# Substitutions in a nanobody directed at a MarR family regulator

The target was a MarR family transcriptional regulator from Actinomycetes, with the sequence: MQDYKQFGFVTNLVARQLERRMAEALRPLDLTPAYLPVIISLSRHQPKTQAELATTLDIRQPTMAQTLGRMERDGLITRTPDGRDRRATSITLTDKTMGLIGQIQDLASDIIDKALEDLSPERRTQLINDLNTVSRSLAQ

The starting binder was a 115-residue nanobody (VHH), with the sequence: EVQLVESGGGLVQTGDSLRLSCAASGSNVMLHSHAWFRQAPGKQRELVARVRYSGRTYYADFAKVRFTISRDTAKQTVYLQMSSLRPEDTAVYYCAVWIFFELYWGQGTQVTVSS

Backbone model:
């Protein structure tokens, strides 16, 4: 019972702490954490429509539209007519965004290194394996 | 699509040097952090060395003096130069890349160091 309560509390606390550190790290790049899911999704496979991004990322349509609008103004994405639906637009990352991916990766790695610094390599592996097991249980 | 293919493993003698290569495919793969891991029989896979996009490196204690990780972005290749090899370095060596929060692995190359 105490272990059950602490699990939920600690995992949510760690998630918030990681997000705050990422936001601080992204600030000099004029990026917000809200942009990262879109950047990651498109870097894996592009182009995508707004609807596809909203579905893939489990983000409500109005919020996705707002985020994409800000990203377009900041020069992070471009829109082109979608080949399958002339009324939809396809979204791709700009060269500006592609030029930032390495820096974003390094910042993320720095945060993870800090988070895990007091764990031995063996304990890091075990922690990640256990969290993957939990994630699979929750996905069922 | 990310593929990592290791080469350069084999049977060598104590004291020899060996260079492992990892050919990485994918249009943006070199923008990410790369690493070498190794796994001896009956043991867990352990980090040997990593290199970040910035060029910053990290080495496990056993590797600091004897091994060097490097990369050639133009050839999309990551190297592990191993010197003064010892029998305890016998393992399957794996190339890996972190694409954001996902870790991708090669199939591995065997290194065997005889006395």

The site was largely helical. It comprised a nonpolar patch around target Ile40, Met98, Ile101 and Ile104, the neighbouring Arg44 and Gln105, and an acidic stretch formed by Asp106, Asp110 and Asp113. Of the nanobody's binding loops, CDR1 lay near target Met98 and Ile101, CDR2 faced the aspartates, and CDR3 reached Ile40, Arg44 and Ile104.

Residues are numbered sequentially along each chain, without an antibody numbering scheme. All structures were modelled, and every binding outcome is a prediction from them rather than a measurement. Each step was compared with the working design, the best sequence up to that point.

## Step 1: H32Y and Y53W

With H32Y and Y53W, predicted affinity for the target increased. In CDR1, His32 had hydrogen-bonded to target Gln105, whereas Tyr32 rested against target Ile101. In CDR2, Trp53 gave up the tyrosine's backbone hydrogen bond to target Asp106 but spread its larger ring across Gly102, Gln103 and Asp106.

Elsewhere, binder Trp98 and Ile99 gained backbone hydrogen bonds to target Gln105 and Arg44, respectively, and binder Arg50 lost its salt bridge to target Asp113. Broader aromatic contact may have helped, although neither substitution was tested alone. Both were carried forward.

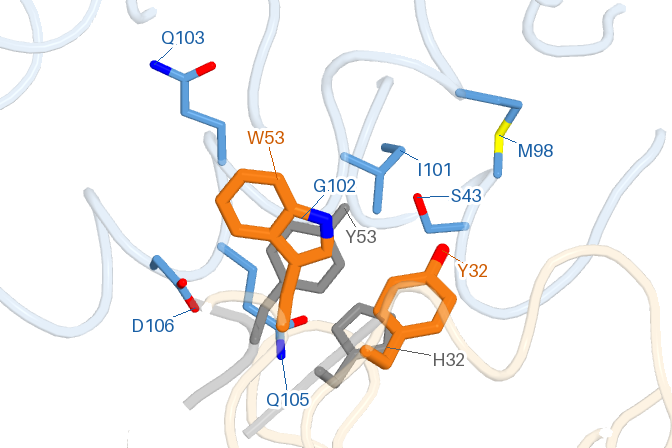
H32Y and Y53W, with old side chains in gray, new ones in orange, and target residues including Ile101, Gly102, Gln105 and Asp106 in blue. Throughout, dashed lines are the polar contacts of just the one model drawn; only those that persist from model to model count as bonds in the text.

## Step 2: R50L

The sequence containing R50L was predicted to bind with about the same tightness. Binder Arg50 no longer had a stable partner on the target, and leucine found none, which probably explains why the charge was dispensable. The backbone hydrogen bond from binder Ile99 to target Arg44 disappeared without evident cost. The working design kept Arg50.

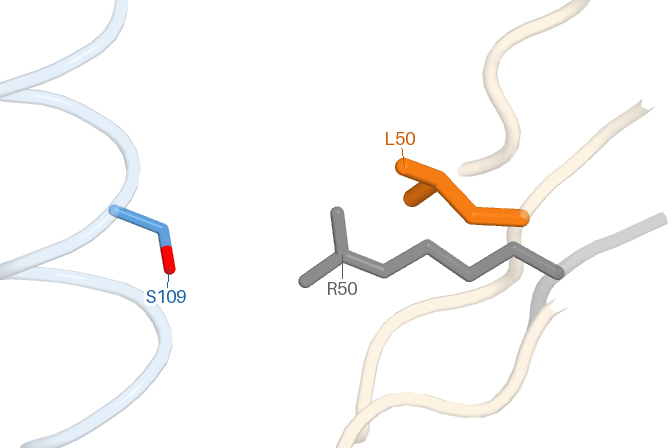
R50L beside target Ser109.

## Step 3: Y32F and Y104F

Essentially no effect on affinity was expected from Y32F with Y104F. Binder Phe32 still lay against target Ile101 and also met Gln105, suggesting that the tyrosine hydroxyl mattered little. Binder Tyr104 had only grazed target Arg44, and phenylalanine made no lasting contact. Binder Phe101 shifted from target Ala108 to Ile40, and binder Ile99 lost its backbone bond to target Arg44. Neither substitution was retained.

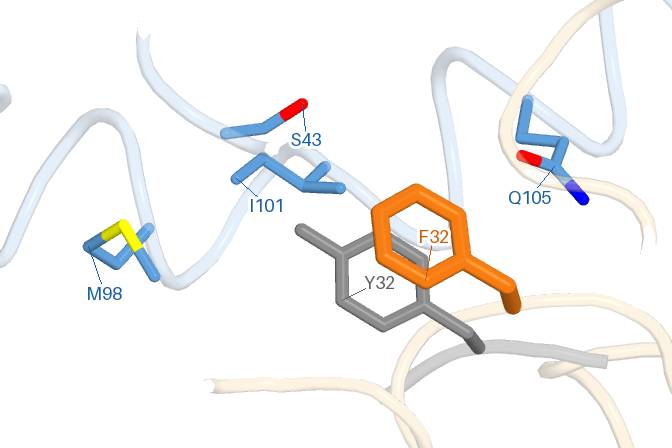
Y32F among target Ser43, Met98, Ile101 and Gln105.

## Step 4: L31S

According to the model, L31S likely enhanced binding. Leu31 in CDR1 had leaned on target Met98 and Ile101, while the smaller serine only brushed Met98 and Gly102. Across the interface, binder Phe101 gained contact with target Ile112. Removing bulk may have let the nanobody settle differently, since the local loss of nonpolar contact does not itself explain a gain. Ser31 entered the working design.

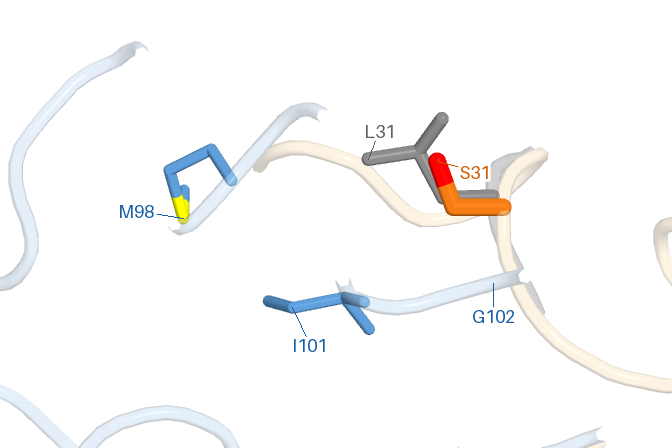
L31S near target Met98, Ile101 and Gly102.

## Step 5: F100Y

Introducing F100Y into the binder greatly lowered its predicted affinity. Phe100 in CDR3 had nestled among target Ile39, Ile40, Ser43, Ile101, Ile104 and Gln105, with backbone hydrogen bonds to Arg44 and Gln105. The tyrosine variant could not be placed reliably on the target. Plausibly, this isoleucine-rich pocket could not accommodate an added polar hydroxyl. Phe100 stayed.

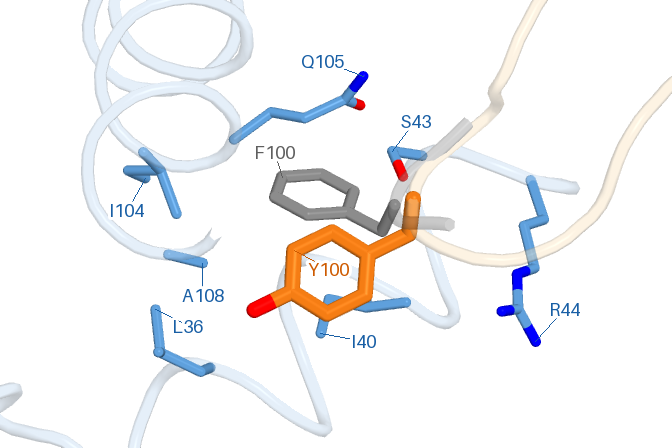
F100Y with target Ile40, Ser43, Arg44, Ile104 and Gln105.

## Step 6: S31G and I99F

With S31G and I99F, computed affinity fell sharply. Binder Gly31 kept only a glancing contact with target Gly102. Binder Phe99 touched target Ser43 and Arg44 as isoleucine had, but lacked its backbone hydrogen bond to Arg44.

The adjacent binder Phe100 lost its contact with target Ser43 and its backbone bond to Arg44, and binder Phe101 left target Ala108. A new hydrogen bond from binder Ser33 to target Gln105 did not compensate. The bulkier ring may have displaced CDR3, though glycine's flexibility could also have contributed. Both substitutions were discarded.

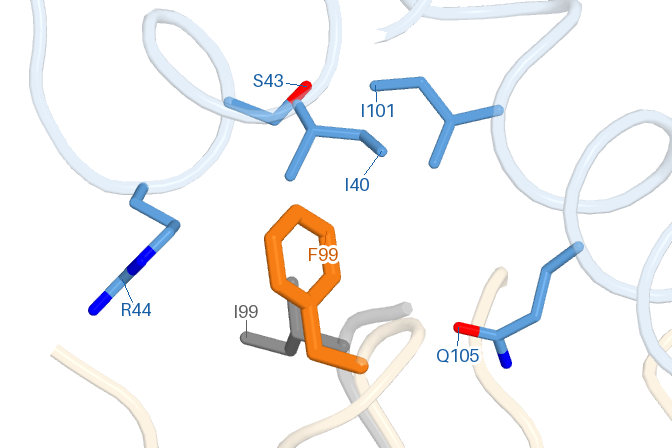
I99F with target Ile40, Ser43, Arg44, Ile101 and Gln105.

## Step 7: R52S and W53H

The sequence containing R52S and W53H bound more loosely in the model. Binder Arg52 had lain along target Asp106 and Ser109 and formed salt bridges with Asp110 and Asp113; serine scarcely reached Asp106. Binder His53 kept target Gly102 and made a backbone hydrogen bond to Asp106, but covered less of the helix than tryptophan. Lost charge pairing and reduced surface contact were both plausible causes. The working design was unchanged.

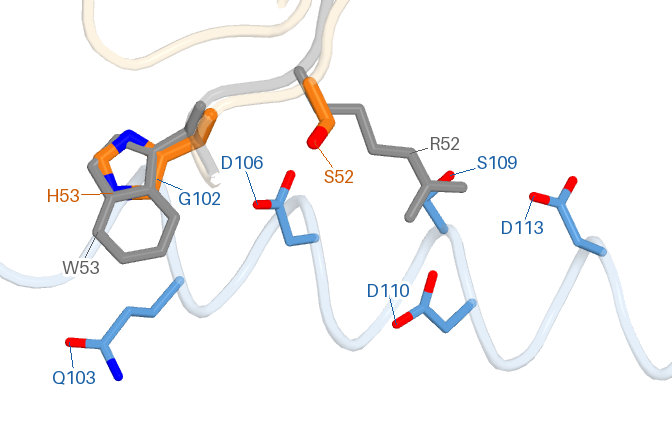
R52S and W53H with target Gly102, Gln103, Asp106, Asp110 and Asp113.

## Step 8: Y32V and Y104R

The predicted effect of Y32V with Y104R was detrimental. Binder Val32 preserved the contact with target Ile101, and binder Arg104 replaced a marginal touch on target Arg44 with a hydrogen bond to its backbone. Binder Ser31 also gained a main-chain bond to target Gly102.

In CDR3, however, Ile99 no longer rested on target Arg44, Phe100 lost its backbone bond to that residue, and Phe101 parted from target Ala108. The seating of this loop apparently outweighed the new bonds, and the pair was not kept.

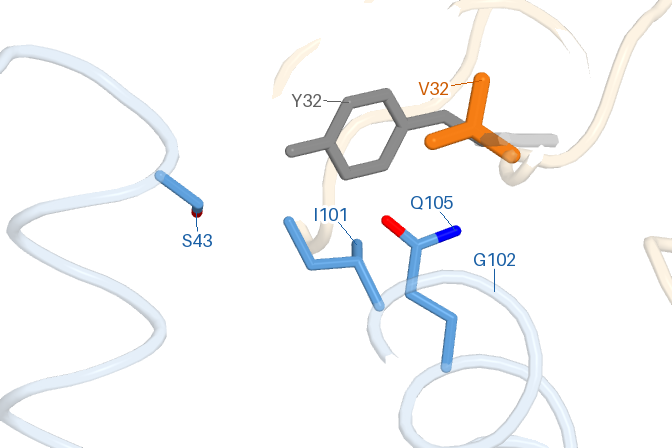
Y32V near target Ser43, Ile101, Gly102 and Gln105.

## Step 9: S27Q and F100R

The model indicated that S27Q with F100R likely diminished binding severely. Binder Ser27 had been at the fringe of the site, by target Met98, whereas binder Phe100 had filled the nonpolar pocket. No dependable binding arrangement emerged for the variant. The cost of burying a charge among isoleucines was the likelier cause, although the substitutions were not separated. Neither was adopted.

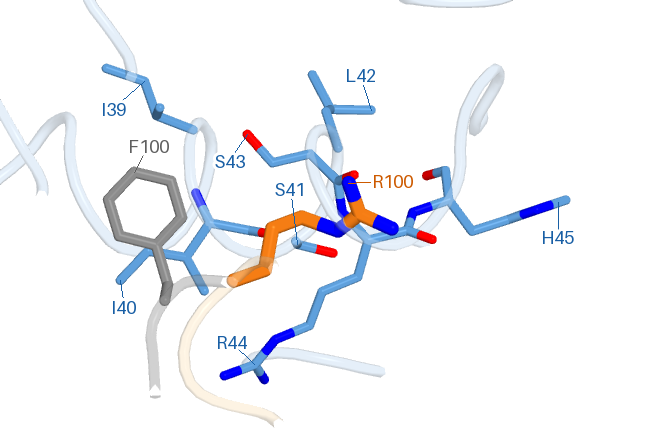
F100R, with the variant laid onto the earlier design's pose, beside target Ile39, Ile40, Ser43 and Arg44.

## Step 10: W98D

Introducing W98D greatly raised the binder's predicted affinity. Trp98 in CDR3 had offered only a backbone hydrogen bond to target Gln105. Aspartate preserved it and added a side-chain hydrogen bond to the same glutamine, whose amide is a natural donor to a carboxylate. Binder Arg52 also gained a salt bridge to target Asp106 and a hydrogen bond to its backbone. A small acceptor seemed to suit this position better than a large ring, and Asp98 was carried forward.

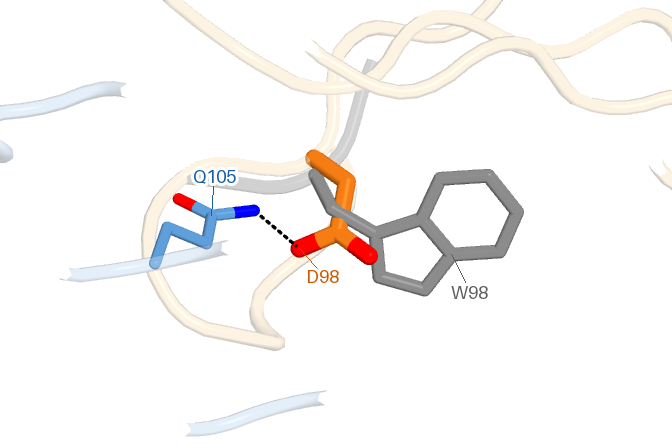
W98D beside target Gln105.

## Step 11: S27R and S54D

With S27R and S54D, expected affinity increased. Where binder Ser27 had merely skimmed target Met98, arginine lay against it, formed a salt bridge with Asp95 and hydrogen-bonded to the backbone of Leu93.

Binder Asp54 kept the backbone bond to target Asp106 but exchanged serine's side-chain bond for a close approach of like charges. Binder Arg52 also lost its bond to that aspartate's backbone. The contacts pointed to Arg27 as the helpful change, but it was not tested alone. Both substitutions joined the working design.

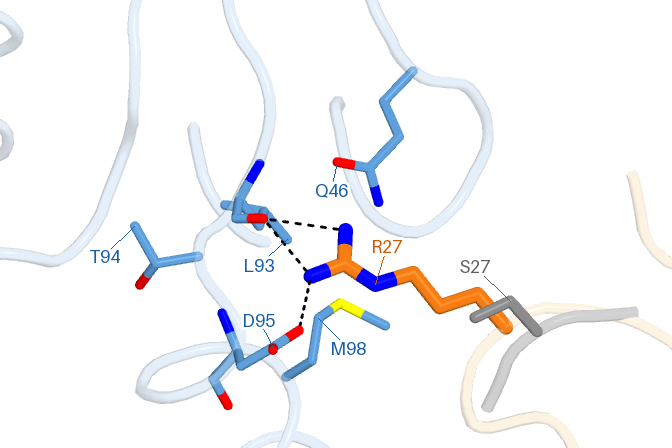
S27R with target Gln46, Leu93, Thr94, Asp95 and Met98.

## Step 12: S33Q and D54H

The sequence containing S33Q and D54H was predicted to bind more loosely. Binder Ser33 had hardly reached target Gln105, whereas glutamine lay against it and hydrogen-bonded to Asp106 and Ser109. Binder His54 kept the backbone bond to target Asp106 without the repulsion, and binder Trp53 gained a similar bond.

Meanwhile, binder Arg52 traded its salt bridge with target Asp106 for one with Asp113 and a contact with Ser109, and binder Phe101 lost touch with target Gln105. These mostly favourable-looking changes did not explain the decline. The pair was set aside.

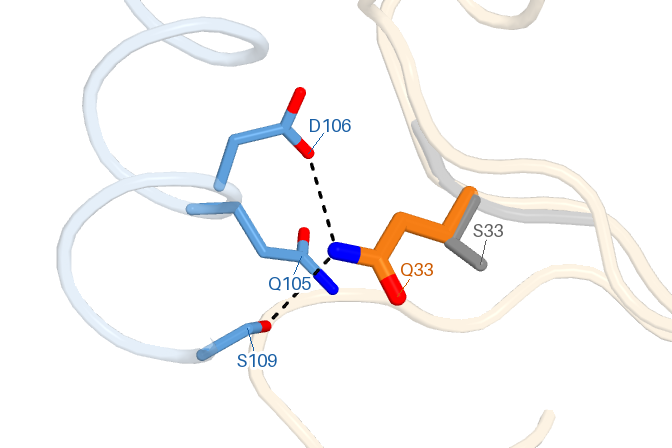
S33Q with target Gln105, Asp106 and Ser109.

## Step 13: R52Y

The computed effect of R52Y on affinity was unfavourable. Binder Arg52 had formed salt bridges with target Asp106 and Asp110, while the neutral tyrosine held no consistent contact. Binder Trp53 swapped its surface contact with target Asp106 for a hydrogen bond. In CDR1, Tyr32 gained contacts with target Ser43 and Met98 as Arg27 and Asn28 lost interactions with Met98. This single substitution suggested that the acidic stretch favoured a positive charge here, and Arg52 remained.

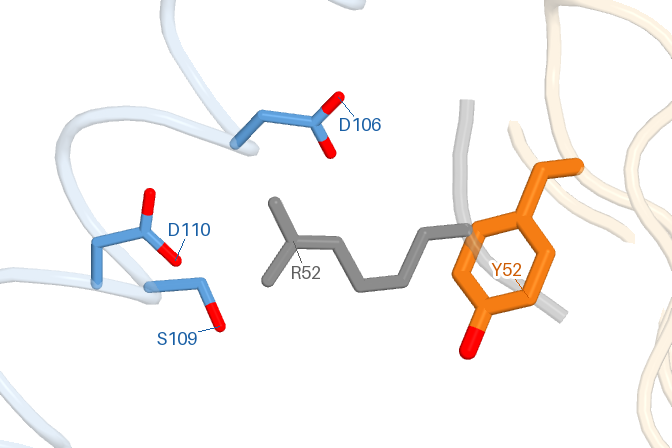
R52Y with target Asp106, Ser109 and Asp110.

## Step 14: R56K and I99E

By the model's account, R56K with I99E likely weakened binding greatly. Binder Lys56 conserved the charge but not arginine's salt bridge to target Asp110, perhaps because of its shorter reach. Binder Glu99 gave up isoleucine's close fit against target Ser43 and Arg44, along with the backbone bond, and formed no salt bridge to Arg44 in return.

Binder Arg52 also lost target Asp110, and CDR1 lost hydrogen bonds to the backbones of target Leu93 and Met98, although binder Trp53 gained one to target Asp106. Either substitution could have been responsible, and both were dropped.

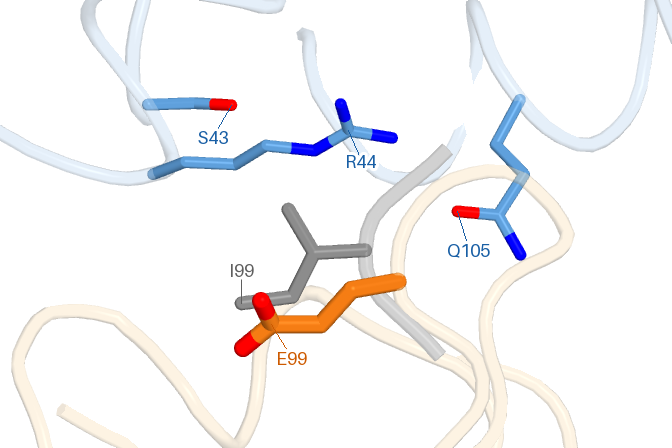
I99E with target Ser43, Arg44 and Gln105.

## Step 15: F100H

Introducing F100H sharply lowered predicted affinity. Binder Phe100 had been enclosed by target Ile40, Ser43, Ile101, Ile104 and Gln105, and with histidine the model found no trustworthy placement. Histidine is aromatic but smaller and more polar. Together with the tyrosine and arginine variants, this suggested a pocket intolerant of polarity. The working design kept Phe100.

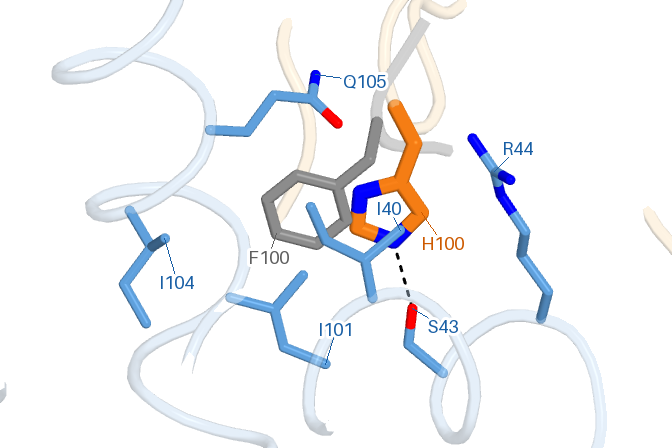
F100H with target Ile40, Ser43, Arg44, Ile101, Ile104 and Gln105.

## The resulting design and the target's preferences

The best design was that of step 11, carrying S27R, L31S, H32Y, Y53W, S54D and W98D. It was predicted to bind far better than the starting nanobody, and its interface was modelled with confidence.

Its sequence was: EVQLVESGGGLVQTGDSLRLSCAASGRNVMSYSHAWFRQAPGKQRELVARVRWDGRTYYADFAKVRFTISRDTAKQTVYLQMSSLRPEDTAVYYCAVDIFFELYWGQGTQVTVSS

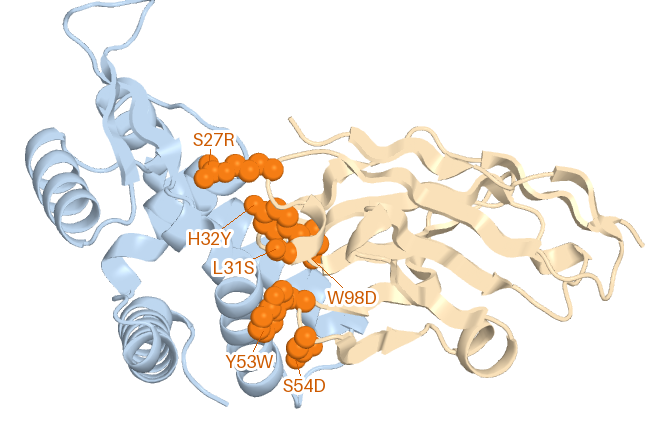
The final complex, with the target in pale blue, the binder in pale orange and side chains that differ from the start as orange spheres.

The predictions favoured, above all, a well-seated CDR3. Binder Phe100 supplied a nonpolar ring for the isoleucine pocket, flanked by Ile99 against target Ser43 and Arg44, and by Phe101 against target Ala108 and Ile112. Binder Glu102 paired with target Arg44. Aspartate was much preferred to tryptophan at binder position 98, although only its backbone bond to target Gln105 persisted in the final model.

In CDR2, the favoured design set Arg52 and Arg56 against the target's aspartates and laid the broad ring of Trp53 over target Gly102. In CDR1, it combined a small serine at 31, an aromatic ring at 32 and an arginine at 27 that reached target Asp95. The evidence at positions 27, 32, 53, 56 and 99 came from paired substitutions, and binder Asp54 may simply have been tolerated.

The predictions argued against polar or charged side chains at binder position 100, against removing the charge at 52 and, less directly, against a large ring or an acid at 99. They also disfavoured variants that added hydrogen bonds elsewhere while loosening the contacts of CDR3.